# A helical minibinder at the surface of an oxygenase ferredoxin

The target was the ferredoxin subunit of a non-heme iron oxygenase: MAFIEVAKLKDLEPGQAKHVKANNQEIAIFNVDGNIYATTNICLHVGGPLGEGNLEGNTITCPWHGWQYDVINGQCKTIPTFKLQTYKVKIENGKIMVDV

The starting design was an 88-residue minibinder: SSRAKRAVKNFARIMIENGVYEEEEMEYALVKIFIDGRDEFFAEPGYTVDSAMDDIIEVFKENGLSEEVINKLKRLREKVKEKVEAAQ

The site comprised the target's strand residue Trp67 and loops bearing Leu44 to Val46, His65, and Thr78 to Lys83. The binder's first helix lay mainly against target Phe82, while its second ran past Ile79, Trp67 and His45 to Val46. All structures and binding effects were computed predictions, with no experimental measurement behind them. Each step altered the best design so far, called the baseline, and was compared with it.

## The second helix and nearby loops

The first step put threonine in place of binder Gly37, which only grazed target His45. The design ranked worse. Thr37 rested against His45 and binder Glu40 gained a hydrogen bond to target His65, but the bond from the binder's Ile33 backbone to His45 disappeared. A branched side chain may have hindered that close approach.

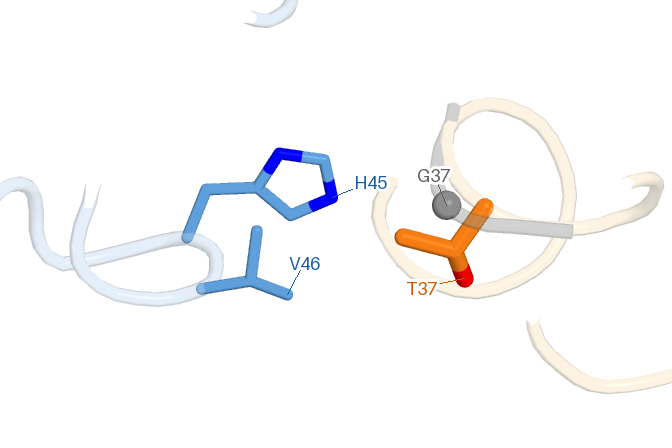
Threonine in place of Gly37, with the old residue in gray, the new in orange, and target His45 and Val46 in blue. These views use one predicted model apiece and draw its polar contacts as dashes; the discussion ignores those that don't recur across predictions.

Next came serine in place of both binder Asp36, which hydrogen-bonded to target Trp67, and Thr48, a binder loop residue without lasting target contact. The pair was predicted to bind worse. Ser36 bonded to target His45 instead, and the binder's backbone bond to His45 shifted from Ile33 to Gly37. Serine was perhaps too short to reach Trp67, although neither replacement was tested alone.

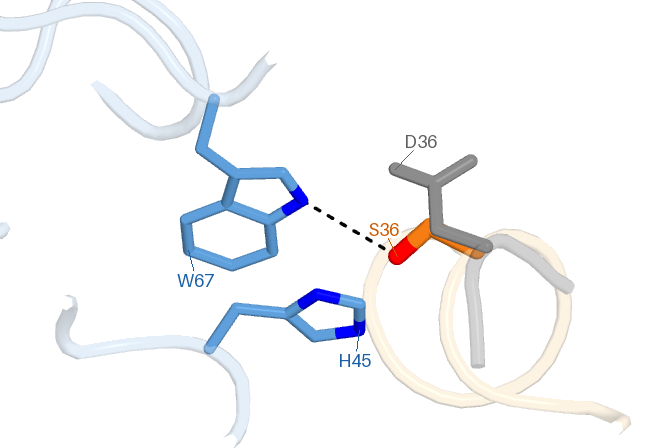
Serine in place of Asp36, beside target His45 and Trp67.

Leucine was then tried in place of binder Ala29, which lay against target Ile79. This ranked far worse, and the binder could not be placed reliably. The helix probably sat too close to the target here to admit a bulky side chain.

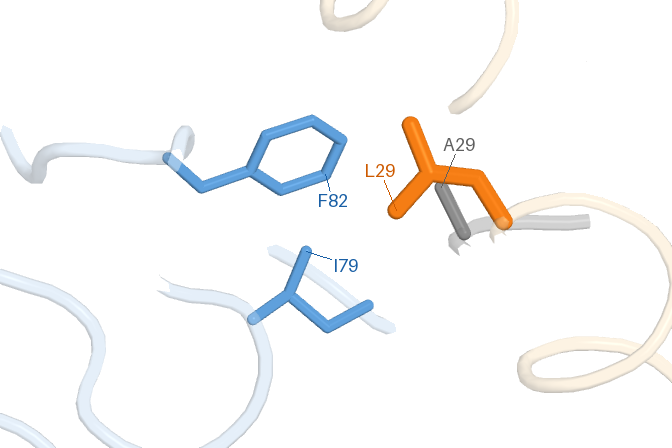
Leucine in place of Ala29, with target Ile79 and Phe82.

The fourth step introduced phenylalanine in place of binder Lys32, which leaned on target Thr78 and Ile79. The result was a poorer predicted binder. The ring kept those partners and reached target Trp67, but binder Phe11 lost Trp67, Tyr28 lost its bond to Thr78, and Ala29 lost Ile79. The rigid ring seemed to fit at its neighbours' expense.

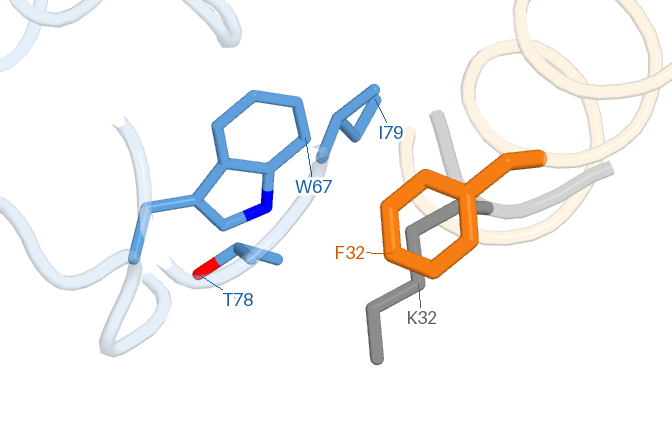
Phenylalanine in place of Lys32, near target Trp67, Thr78 and Ile79.

Glutamate in place of binder Asp36 lengthened the hydrogen-bond partner of target Trp67 by one carbon. The variant was predicted to bind far worse and gave no dependable model of the complex. Since the charge was unchanged, the placement of the carboxylate probably mattered.

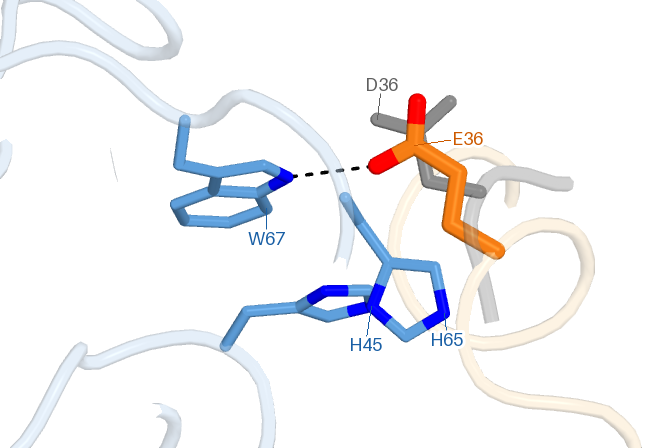
Glutamate in place of Asp36, with target His45, His65 and Trp67.

The sixth step combined serine in place of binder Ala29, against target Ile79, with lysine in place of binder Gly37, at the edge of target His45. It ranked far worse. No convincing binding arrangement emerged. A hydroxyl in a nonpolar contact, bulk near His45, or both could have been responsible.

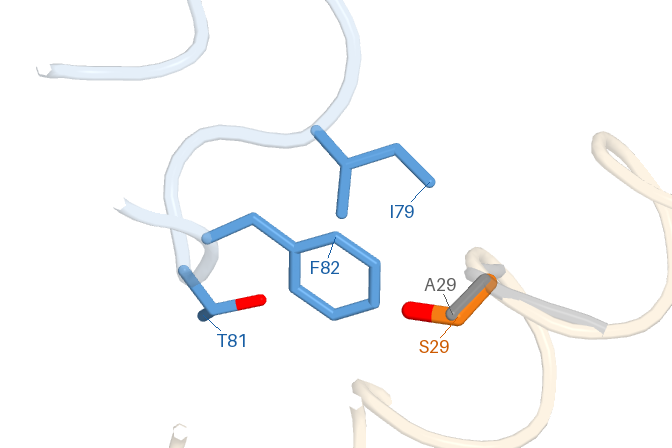
Serine in place of Ala29, with the variant overlaid on the earlier design's pose beside target Ile79, Thr81 and Phe82.

Methionine in place of Val20, a binder loop residue touching target Phe82, was paired with glutamine in place of binder Asp36, the partner of target Trp67. This design ranked worse. Met20 covered target Thr81 and Phe82, and Gln36 bonded to Trp67 while adding a backbone hydrogen bond with target His65. However, binder Met15 left Phe82 and Tyr28 lost its bond to target Thr78. These losses may have outweighed the gains, but could not be assigned to either replacement.

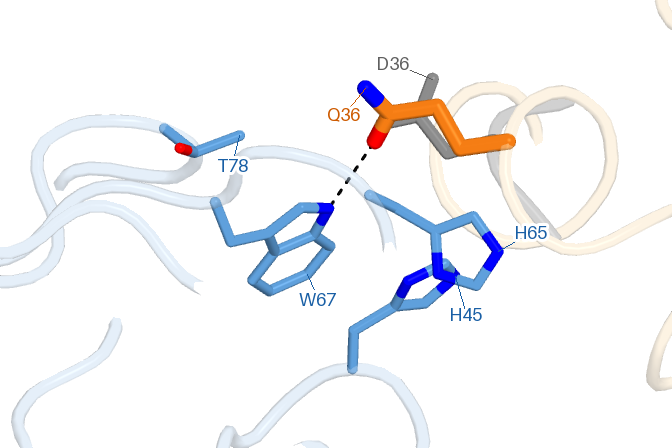
Glutamine in place of Asp36, among target His45, His65, Trp67 and Thr78.

## Aromatic contacts with target Val46 and Ile79

Valine was put in place of binder Phe41, whose ring rested on target Val46. Predicted binding was worse. Val41 scarcely reached Val46, and although binder Ala7 now touched that residue, Glu25 and Ala29 lost target Thr81 and Ile79, respectively. The smaller side chain may have let the helix shift.

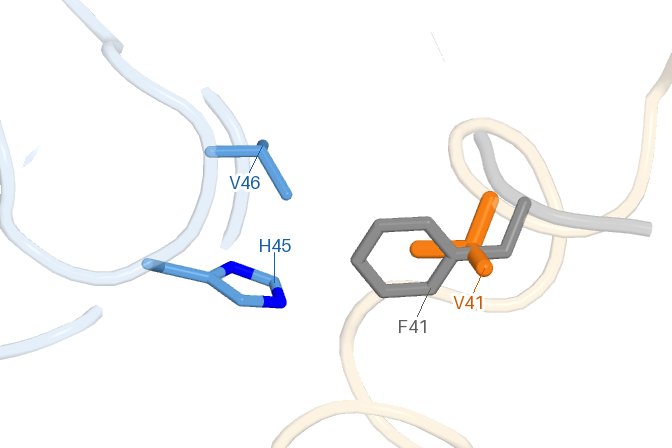
Valine in place of Phe41, beside target His45 and Val46.

The ninth step tried alanine in place of the same Phe41. It too gave a poorer predicted binder. Ala41 had no persistent target contact, and a new bond from binder Glu40 to target His65 evidently did not compensate. Both replacements suggested that covering Val46 required a large side chain.

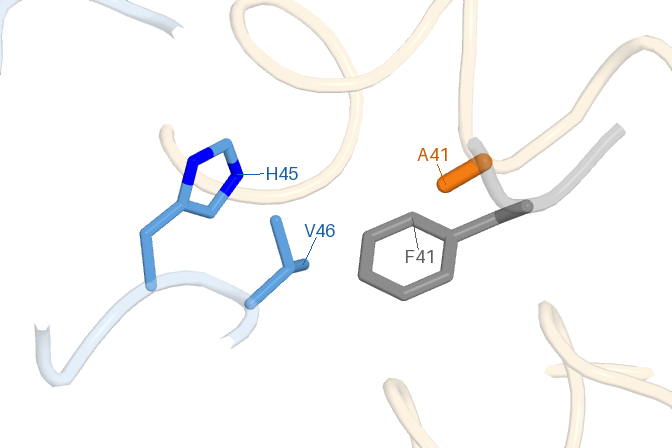
Alanine in place of Phe41, beside target His45 and Val46.

Leucine followed in place of binder Tyr28, which touched target Ile79 and hydrogen-bonded to the Thr78 backbone. The design ranked worse, leaving the starting sequence as the baseline. Leu28 held neither partner, and binder Ala29 also lost Ile79. Leucine presumably lacked both the reach and the hydroxyl that suited this loop.

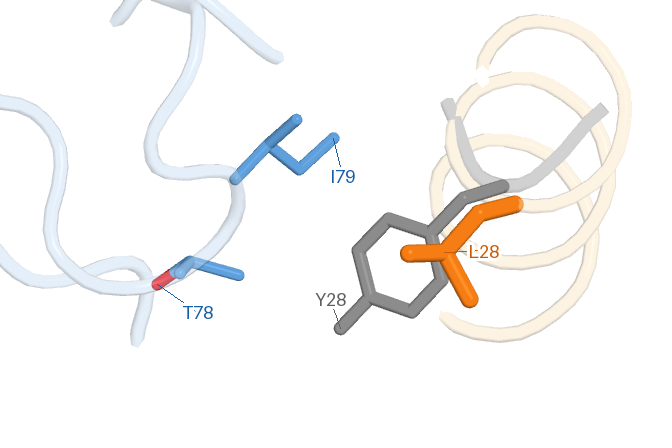
Leucine in place of Tyr28, with target Thr78 and Ile79.

## The surface around target Leu44, Trp67 and Phe82

The next step set valine in place of binder Ile14, which touched target Leu44 and Phe82 from the first helix, and leucine in place of Arg38, a second-helix residue without stable target contact. The pair ranked better and became the baseline. Val14 kept the same partners, while Leu38 stayed out of the interface. The contacts therefore did not explain the gain, and neither replacement could be credited alone.

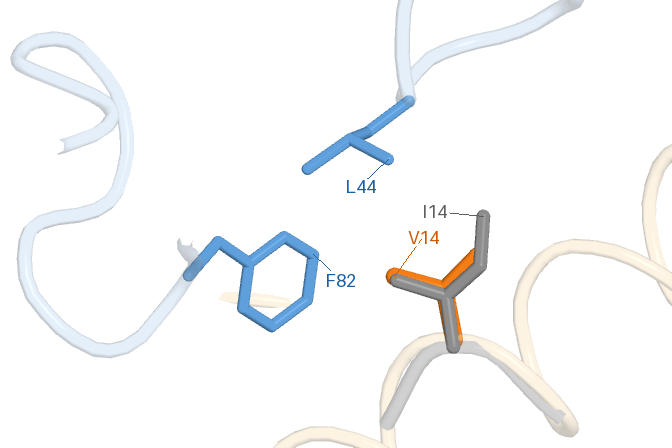
Valine in place of Ile14, near target Leu44 and Phe82.

On this baseline, leucine was tried in place of binder Phe11, which lay against target Trp67 and Phe82. The variant was predicted to bind better and was carried forward. Leu11 touched target His45, and binder Ile33 gained contact with target Ile79 and Phe82. Removing the ring may have let the second helix settle more comfortably.

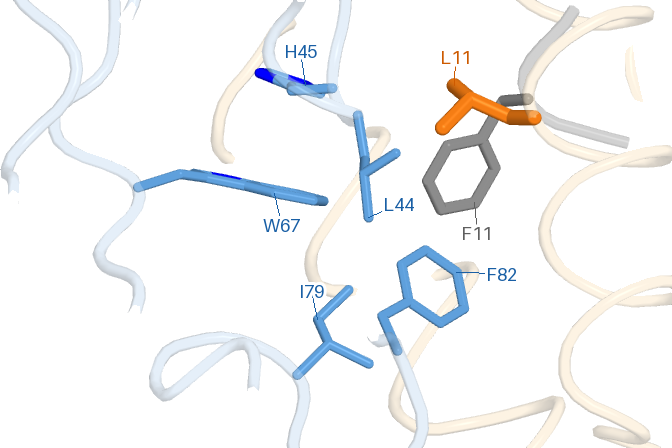
Leucine in place of Phe11, among target Leu44, His45, Trp67, Ile79 and Phe82.

Phenylalanine then went in place of binder Ile33, which by now touched target Trp67, Ile79 and Phe82 and bonded through its backbone to His45. The ranking was essentially unchanged, and the baseline stood. Phe33 kept the backbone bond and lay against His45 and Trp67, apparently trading one set of contacts for another of similar value.

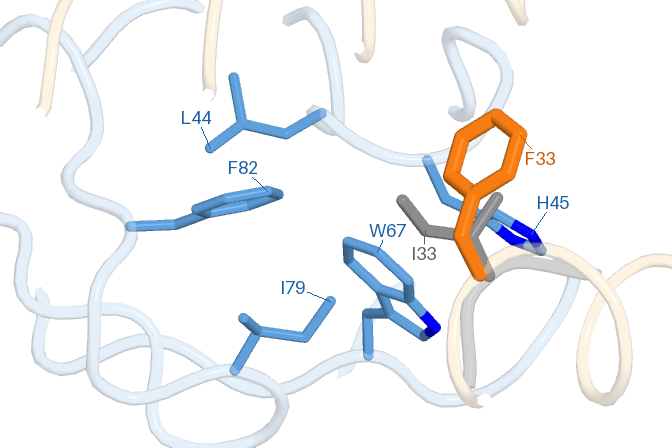
Phenylalanine in place of Ile33, among target Leu44, His45, Trp67, Ile79 and Phe82.

## The second helix from Lys32 to Phe41

Alanine in place of binder Phe41, still resting on target Val46, was tried again on the newer baseline. This time it ranked far worse. Ala41 only brushed Val46, and binder Glu40 lost its own contact there, although Asp36 gained packing against target Trp67. Once more, the ring appeared necessary to hold this end of the helix against the target.

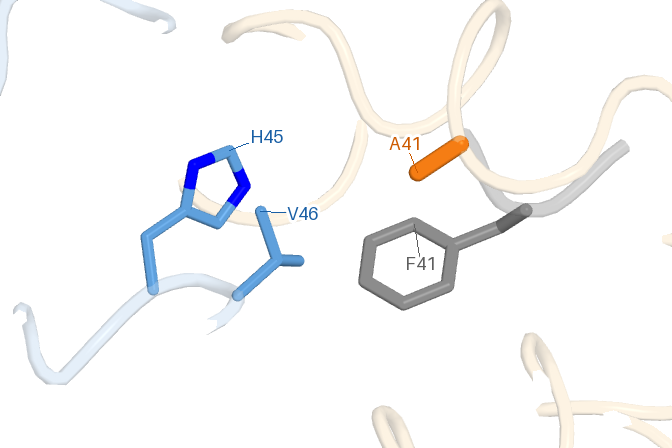
Alanine in place of Phe41, with target His45 and Val46.

The fifteenth step joined leucine in place of binder Arg3, a first-helix residue with no regular target partner, to proline in place of binder Glu40, which touched target Val46 and His65. The outcome was a far poorer predicted binder. Leu3 remained unengaged, and Pro40 hardly met either former partner. Proline lacks a backbone amide hydrogen and may also have distorted the helix, but its effect was not isolated.

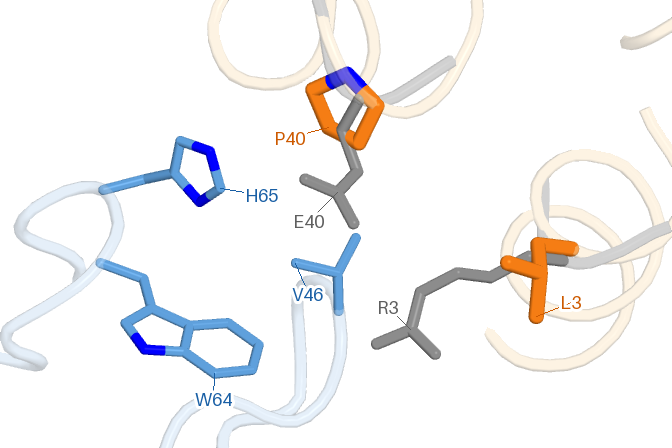
Proline in place of Glu40, accompanied by leucine in place of Arg3, with target Val46, Trp64 and His65.

Isoleucine was next put in place of binder Lys32, which lay along target Thr78 and Ile79. The design was predicted to bind far worse. Ile32 retained only Ile79. Together with the earlier phenylalanine, this suggested that a long, flexible side chain suited the loop better than a rigid or branched hydrophobic one, though lysine's charge might also have contributed.

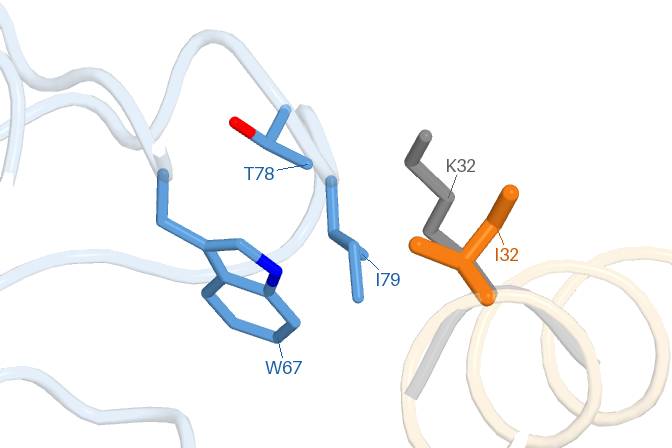
Isoleucine in place of Lys32, near target Trp67, Thr78 and Ile79.

Another step put alanine in place of binder Ile33, with its side chain on target Trp67, Ile79 and Phe82 and its backbone bonded to His45. The variant ranked better and was kept. Ala33 preserved the backbone bond and the Trp67 contact but gave up Ile79 and Phe82. Easier seating of the helix was a possible reason, yet phenylalanine had been tolerated here, so size alone did not explain the result.

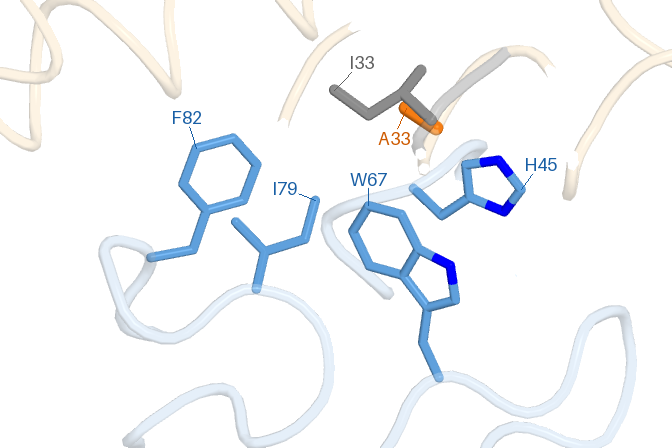
Alanine in place of Ile33, with target His45, Trp67, Ile79 and Phe82.

## The interface as a whole

The best design carried Leu11, Val14, Ala33 and Leu38, and ranked far better than the start, with a confidently predicted interface: SSRAKRAVKNLARVMIENGVYEEEEMEYALVKAFIDGLDEFFAEPGYTVDSAMDDIIEVFKENGLSEEVINKLKRLREKVKEKVEAAQ

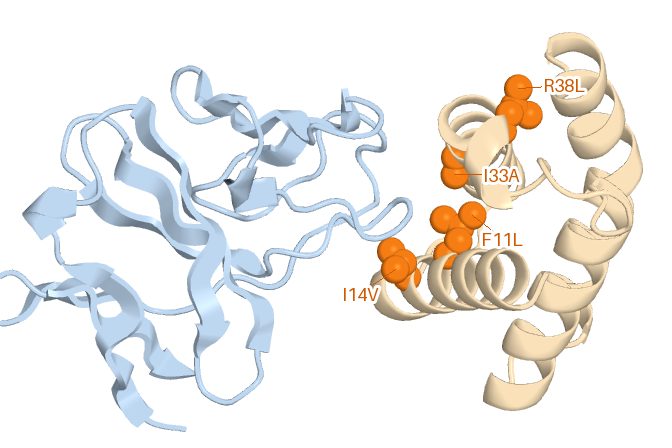
The final complex, with the target in pale blue, the binder in pale orange, and side chains that differ from the start as orange spheres.

The predictions favored a largely nonpolar cover for target Phe82, formed in the final model by binder Leu11, Val14, Met15, Val20 and Ala29, with Asn18 alongside bonding to the target's Lys83 backbone. Leucine was preferred to phenylalanine at position 11, whereas Val14 and Leu38 were supported only as a pair.

Along the binder's second helix, they favored small residues at 29, 33 and 37, with the backbone of 33 bonded to target His45. Longer side chains supplied the reach: Tyr28 and Lys32 toward target Thr78 and Ile79, Glu40 toward Val46 and His65, and Phe41 over His45 and Val46. Binder Asp36 was the preferred hydrogen-bond partner for target Trp67, and binder Asp39, never varied, bonded to His65.

The predictions argued against enlarging binder Ala29 or Gly37, shrinking Tyr28 or Phe41, making Lys32 hydrophobic, altering the reach of Asp36 and, less certainly, placing proline at 40. They did not reward added contacts that came at the cost of existing hydrogen bonds.